# Designing a minibinder against adenine phosphoribosyltransferase

The target is adenine phosphoribosyltransferase.

Target sequence: MDLKSSIRTIVDYPKPGIRFRDITSLLCYPEAFRYSVDLLYQEFHSTELDGLIAVDARGFLFASALAYQLHLPLFLVRKEGKLPGETISSDYELEYATNRLEMHIDSFEAGSRVAIIDDLIATGGTAMATVKLIEELGGSVVACAVVVELTDLGGRDRISPIPLHSLVTFREDEIRASQCLCD

Starting binder: NSESEEERKEKRLEKAIELAYLAYEEGGISEEELEELIESLEEYRDDDDVFEYLVFYIARQLKKKKR

Modelled complex:
């Protein structure tokens, strides 16, 4: 299966010169979604992990299915204000973006080994903020895995030396004829 | 740590506009493109995904025109 062809690219959206990688088309095709989770499972099934970190919002979709298969706890990282109860927060204030992420202060014990699961990485800001939250709670990030990596924005280098596993990659100048599996 | 979500969105909008002006000043985008970018950033300020793609575009133009 070619997973990359299941991801719709909307050319010149929202303006000329932008290629929007619309991962929602993948979700509408059960075989593509299953395959993406199976690839993540193959990456982690023999890795010693104490839990998975799901990143707001589309990371929840992949991380929840993976946590079910791996029989692991799932811990949520959300934009500030979305989690009830006591939380810690971290900014991902990079050159290009600011936002605040949070997670529950009692997510896991210090010394826990976790993997970050998200749908997409570009600049690496969300991933680094998530790493900071995990480390602040005393956890260790074994790896980050994403469905889509935009390779021209430096995200992989930003989270080094944490390993990044990407199921598909896109370059800036790359346009693929999309195959909308749900339409 | 007492900022509201609206205050954070306003700050990110201001920062993105500053980056767009920087891209213009460094020759990475035209004046017409700068105006269109600012309008789009304001239009999509509440759509996190679209807003981020606009910021990715600006970041790319800054990398191309460092000279």

Every structure and every effect on binding described here comes from computation, and none has been measured in an experiment.

## Binder helix 3 and its surroundings

Trial 1 makes the substitutions R12->N + R60->E in the starting binder. Binder R12, on helix 1, only grazes target T98. Binder R60, on helix 3, lies against target D152, L153 and E172 and forms a salt bridge with D152. What happens to modelled binding?

Prediction: It gets much weaker. No reliable bound arrangement emerges. A glutamate beside two acidic target residues probably turns attraction into repulsion, although R12->N may contribute.

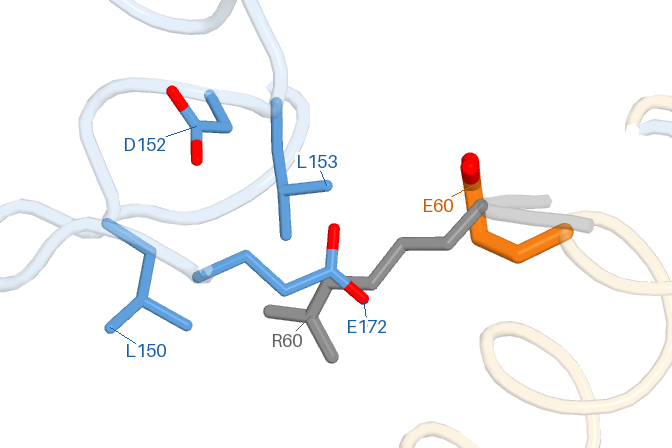
R60->E near target D152, L153 and E172, with the old side chain in gray, the new one in orange and target residues in blue. In every panel, a dashed line is a polar contact in that particular model; the discussion ignores those that don't recur across predictions.

Trial 2 tests N1->H + E52->N. Binder N1 brushes target E80 from the tip of the chain, and binder E52, on helix 3, has no consistent partner. Is computed affinity enhanced over the parent sequence, meaning the best design so far?

Prediction: No, it is comparable. H1 still only brushes target E80, and N52 finds no lasting contact, which probably explains the lack of effect. The starting binder remains the parent sequence.

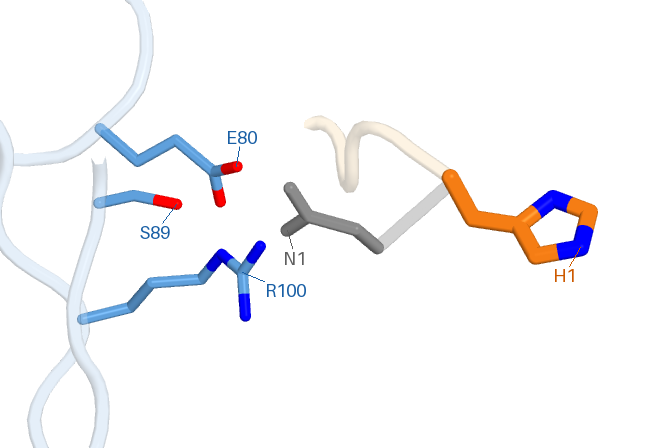
N1->H with target E80, S89 and R100.

Trial 3 tests E33->W + Y53->L. Binder E33, on helix 2, forms a salt bridge with target K15, while binder Y53 rests on target I18, R19, F20 and L150. Is predicted binding increased, decreased or unchanged?

Prediction: Greatly decreased. The binder cannot be placed with confidence, and the pair is dropped. Leucine may be too small to cover the largely hydrophobic patch under the tyrosine ring, but removing the charge at position 33 could also matter.

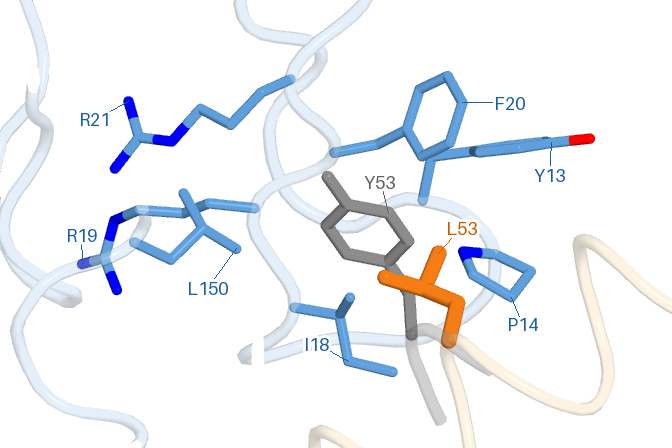
Y53->L with target I18, R19, F20 and L150.

Trial 4 tests E42->K + V55->G. Binder E42, on helix 2, makes no regular contact, and binder V55, on helix 3, leans on target Y96. What happens to modelled binding with this pair?

Prediction: It improves. K42 has no regular partner either, and G55 hardly reaches target Y96. Binder Y57 gains packing and a hydrogen bond with target K15, while binder E33 loses its salt bridge to that lysine. Removing the valine may let the helix settle differently, though neither substitution is tested alone. Both enter the parent sequence.

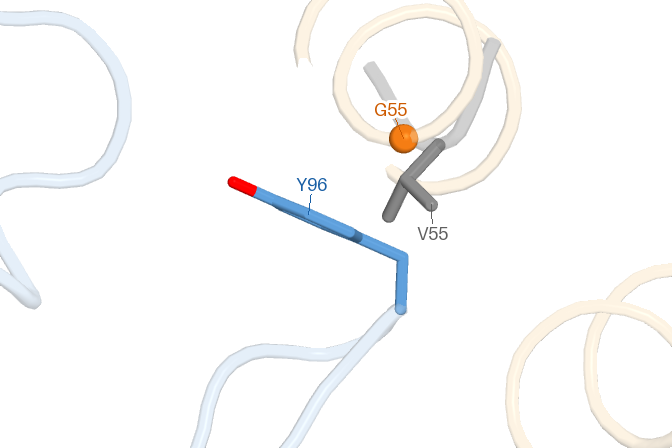
V55->G beside target Y96.

## The target loops around K15 and Y96

Trial 5 tests Y57->L. Binder Y57 lies against target K15 and I18 and hydrogen-bonds to the lysine. Does this variant show enhanced computed affinity over the parent sequence?

Prediction: No, it is sharply diminished. No dependable complex is found, so Y57 stays. This single substitution suggests that the target loop needs a broad aromatic surface here, which leucine cannot supply.

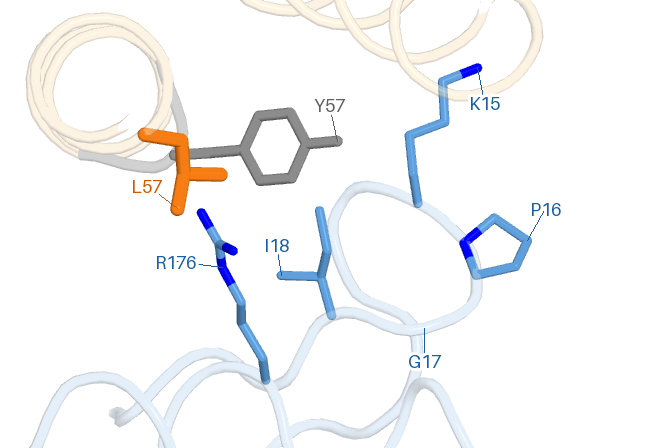
Y57->L with target K15, P16, G17 and I18.

Trial 6 tests L19->F + F56->N. Binder L19, on helix 1, touches target E95 and Y96. Binder F56 covers target L120, A122, T123, L150 and L153. Is the predicted effect an increase, a decrease or no change in binding?

Prediction: Essentially no change. F19 keeps the same partners. N56 gives up much of the phenylalanine's patch but touches target L153 and Y96, hydrogen-bonding to the latter. Gains and losses may cancel, and neither substitution is kept.

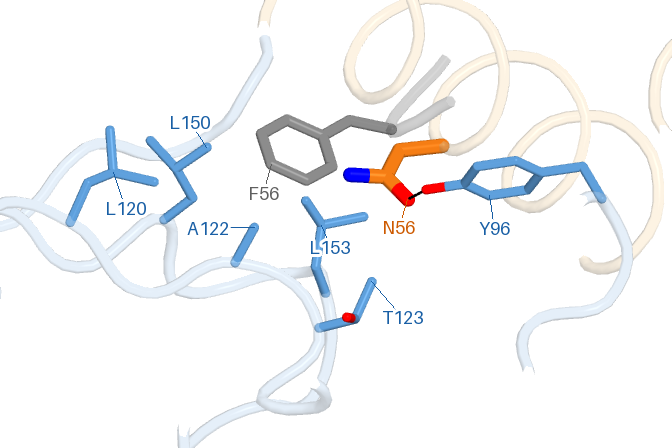
F56->N among target Y96, A122, T123, L150 and L153.

Trial 7 tests K15->N on binder helix 1, where the lysine only skims target E95, Y96 and A97. What happens to modelled binding?

Prediction: It stays roughly the same. N15 rests on target Y96 and hydrogen-bonds to its backbone, while binder Y53 loses a hydrogen bond to the backbone of target R21. The trade appears even, and the parent sequence stands.

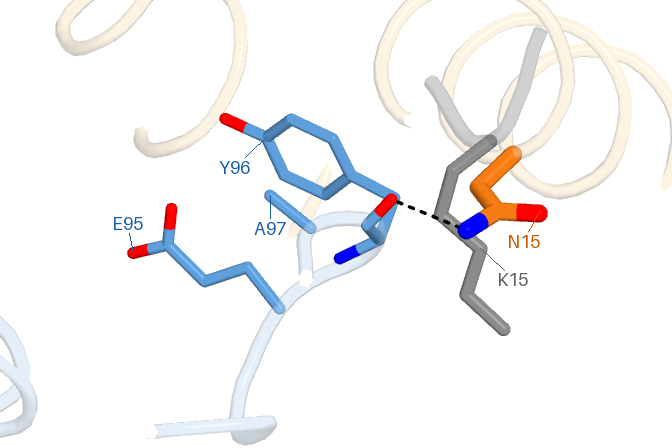
Binder K15->N with target E95, Y96 and A97.

Trial 8 tests E33->V + E52->I. In the parent sequence, binder E33 lightly touches target K15, and binder E52 lightly touches target Y96. Is computed affinity enhanced?

Prediction: No, it is greatly diminished. The variant has no trustworthy bound position and is discarded. Such faint contacts do not explain the loss, though removing two negative charges may weaken longer-range attraction to basic target residues.

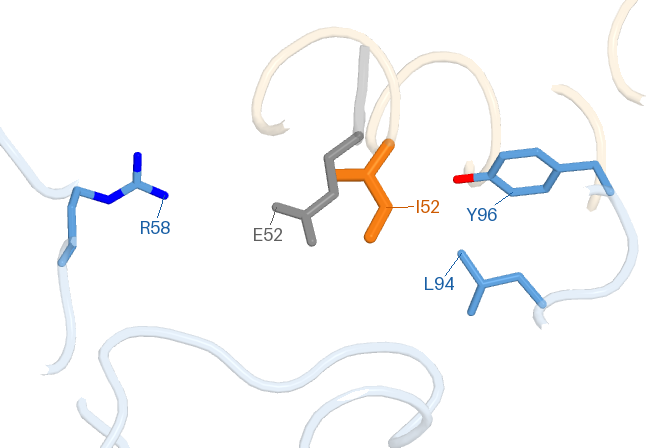
E52->I with target R58, L94 and Y96.

Trial 9 tests Y57->W + A59->I on helix 3. Binder Y57 contacts target K15 and I18, with a hydrogen bond to the lysine, while binder A59 scarcely reaches target E95 and L153. Is predicted binding increased, decreased or unchanged?

Prediction: Increased. W57 covers the same target residues without the hydrogen bond, and I59 meets target E95. Binder K64 also gains a salt bridge with target E172. Together with trial 5, this suggests that ring surface matters more than hydrogen bonding at position 57, though the gain could come from either substitution. Both are carried forward.

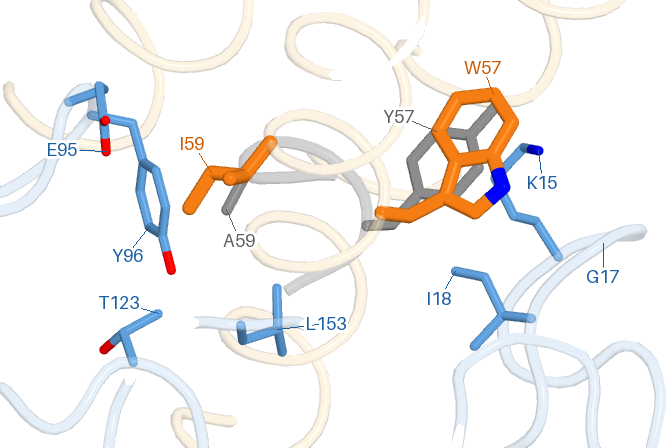
Y57->W + A59->I with target K15, I18, E95 and L153.

## The target surface around P14, F20 and R58

Trial 10 tests V50->A. Binder V50, early in helix 3, sits against target Y13, P14 and F20. What happens to modelled binding with alanine there?

Prediction: It improves. A50 keeps close contact only with target P14, but binder D49 now reaches target F20, and binder E36 forms a salt bridge with target K15. A smaller side chain probably lets the surrounding surfaces fit together better. A50 joins the parent sequence.

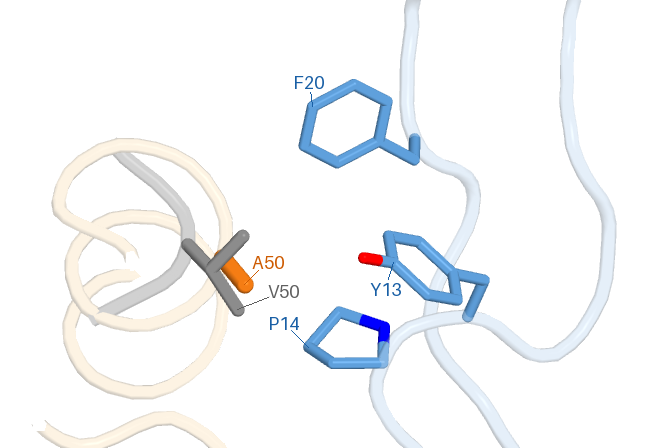
V50->A with target Y13, P14 and F20.

Trial 11 tests K15->E + D49->E. Binder K15 now forms a salt bridge with target E93, hydrogen-bonds to the backbone of target L94 and lies along target Y96 and A97. Binder D49 touches target F20 and pairs with target R58. Is computed affinity enhanced over the parent sequence?

Prediction: No, it is comparable. E15 shifts to target A97 and T98, hydrogen-bonding to the threonine, while E49 preserves the salt bridge and the contact with target F20. The target loop seems to offer alternative partners for different polar side chains at binder position 15. The pair is not kept.

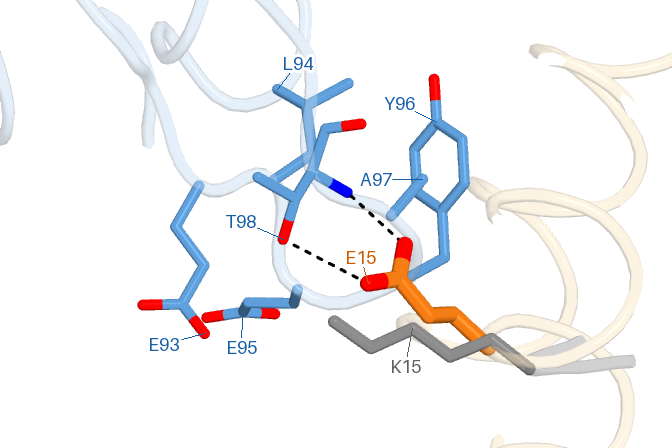
Binder K15->E beside target residues E93 through T98.

Trial 12 tests E5->R + A50->G. Binder E5, early in helix 1, grazes target K82, and binder A50 rests on target P14. Does predicted binding increase, decrease or stay unchanged?

Prediction: It decreases. R5 reaches target E80 but brings a positive charge close to target K82. G50 only skims target P14 and F20. Charge repulsion, loss of the methyl contact or glycine's tendency to loosen helices could each contribute. The parent sequence stands.

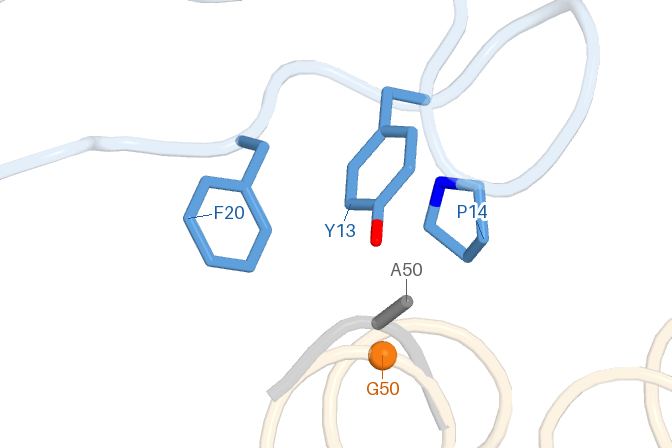
A50->G with target Y13, P14 and F20.

## The target patch around L153 and E172

Trial 13 tests F56->V + R60->K. Binder F56 covers target A122, T123, L150 and L153. Binder R60 forms a salt bridge with target D152 and touches target L153 and E172. What happens to modelled binding?

Prediction: It gets weaker. V56 retains only target L153, and K60 moves its salt bridge to target E172. Valine may fall short because it loses the ring's coverage without the hydrogen bond that asparagine makes in trial 6. The lysine's share is unknown, and both are dropped.

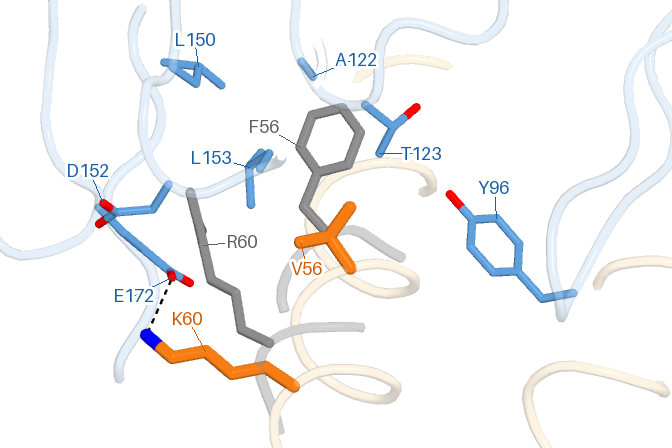
F56->V + R60->K with target A122, T123, L150, D152, L153 and E172.

Trial 14 tests L19->F + R60->Y. Binder L19 lies on target E95 and Y96, while binder R60 pairs with target D152 and touches target L153 and E172. Does the variant show enhanced computed affinity?

Prediction: Yes, enhanced. F19 keeps the leucine's partners, and Y60 lies against target D152 and E172. Binder A16 gains contact with target Y96, as does binder K63 with target L153. Broad ring contacts may outweigh the lost salt bridge. F19 also appears in the neutral trial 6, but never alone, so the credit cannot be divided. Both enter the parent sequence.

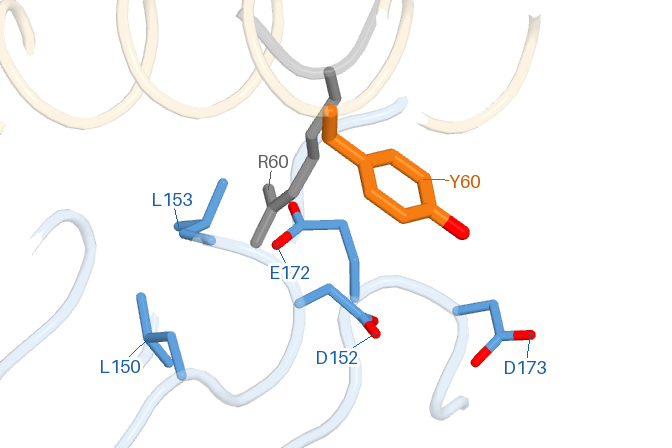
R60->Y with target D152, L153, E172 and D173.

## The target loop from Y13 to I18

Trial 15 tests S40->Y + W57->L. Binder S40, on helix 2, brushes target P14 and K15, and binder W57 covers target K15 and I18. Is predicted binding increased, decreased or unchanged?

Prediction: Greatly decreased. Y40 spreads over target P14, K15 and P16, and L57 touches target K15, I18 and R176. Across the interface, binder K15 loses contacts with target L94, A97 and T98, suggesting that the binder shifts. The result echoes the leucine in trial 5, although the bulk of Y40 may add to it. Neither is kept.

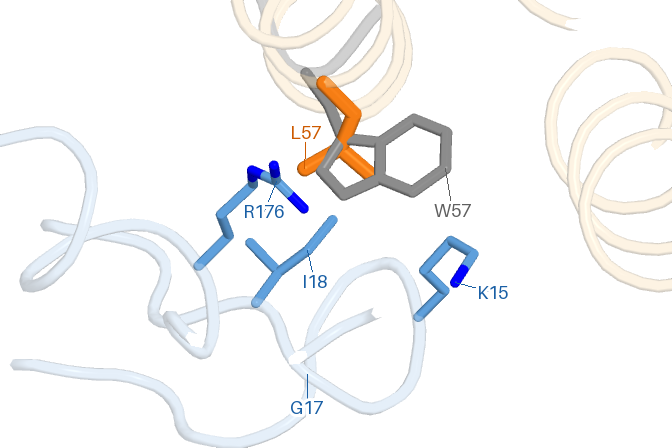
W57->L with target K15, G17, I18 and R176.

Trial 16 tests E36->H + A50->I. Binder E36, on helix 2, forms a salt bridge with target K15 and touches target P16. Binder A50 sits against target Y13 and P14. What happens to modelled binding?

Prediction: It gets much weaker. H36 loses the salt bridge and hardly meets the loop. I50 adds target F20 to its contacts, but binder K15 loses its hold on target L94, E95 and A97. Isoleucine may prop the surfaces apart, in keeping with the preference for alanine over valine, and the missing salt bridge may also count. The pair is discarded.

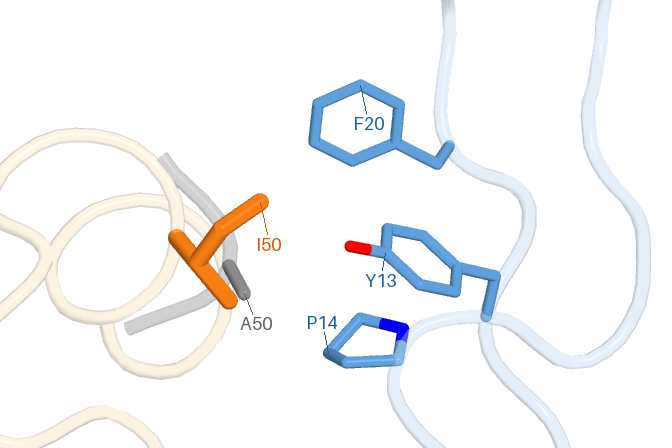
A50->I with target Y13, P14 and F20.

## Around target Y96 and R58

Trial 17 tests F19->Y. Binder F19 rests against target E95 and Y96. Is computed affinity enhanced over the parent sequence?

Prediction: No, diminished. Y19 keeps both contacts and adds a hydrogen bond to the backbone of target E95, while binder K15 loses its links to target E93, L94 and A97. The hydroxyl may disturb the fit or be costly to remove from water. Losing similar links is tolerated in trial 11, so the contacts give no full explanation. F19 stays.

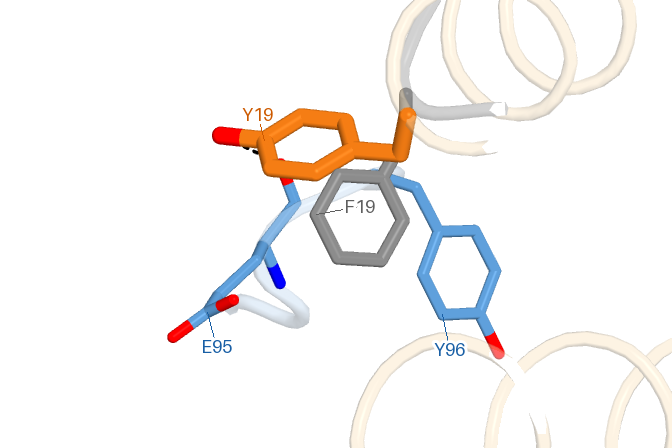
F19->Y with target E95 and Y96.

Trial 18 tests A16->S + D49->W. Binder A16 touches target Y96, while binder D49 touches target F20 and forms a salt bridge with target R58. Is predicted binding increased, decreased or unchanged?

Prediction: About unchanged. S16 hydrogen-bonds to the backbone of target Y96, and W49 spreads over target F20, D22, I23, T24 and R58. Binder E52 takes over the salt bridge to target R58, while binder K15 loses contacts with target E93, L94 and E95. The gains apparently balance the losses, and the parent sequence is retained.

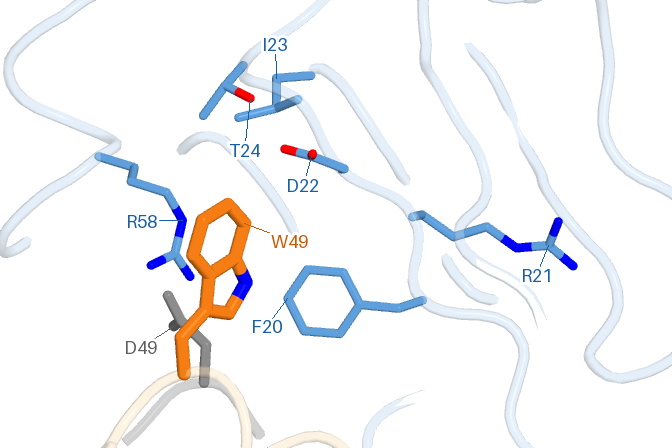
D49->W with target F20, D22, I23, T24 and R58.

## The whole interface

The best design comes from trial 14. It carries L19->F + E42->K + V50->A + V55->G + Y57->W + A59->I + R60->Y. Its interface is modelled with confidence, and it is predicted to bind far better than the starting binder.

Final sequence: NSESEEERKEKRLEKAIEFAYLAYEEGGISEEELEELIESLKEYRDDDDAFEYLGFWIIYQLKKKKR

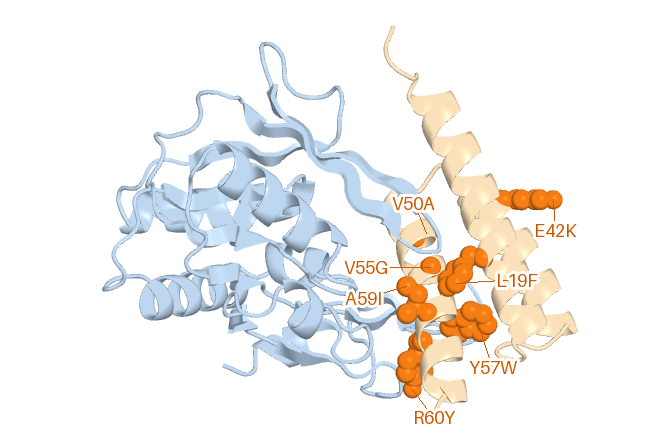
The final complex, with the target in pale blue, the binder in pale orange and the side chains that differ from the start as orange spheres.

The predictions favor an interface carried by aromatic side chains along binder helix 3. Binder Y53 covers target P14, I18, F20 and L150, and binder F56 spans target Y96, A122, T123, L150 and L153. Binder W57 lies on target K15 and I18, and binder Y60 meets target D152 and E172. The case for a ring is firmest at position 57. The others change only in pairs, and one pair tolerates asparagine at 56.

Beside these rings, the predictions favor alanine at binder position 50, facing target P14. On helix 1, they prefer phenylalanine to tyrosine at 19, against target E95 and Y96. Binder G55 and I59 belong to favorable pairs, with their separate effects unknown. Acidic binder residues E36, D48 and D49 complement target K15, K79 and R58, respectively, although position 49 accepts other side chains, as does binder position 15.

The clearest things to avoid are leucine at binder position 57, valine at 50 and tyrosine at 19. Paired substitutions also cast doubt on glycine or isoleucine at 50, leucine at 53, valine at 56, glutamate at 60, histidine at 36 and hydrophobic replacements at 33 and 52. The predictions favor side chains that let the whole binder sit well, and an extra local contact does not ensure that.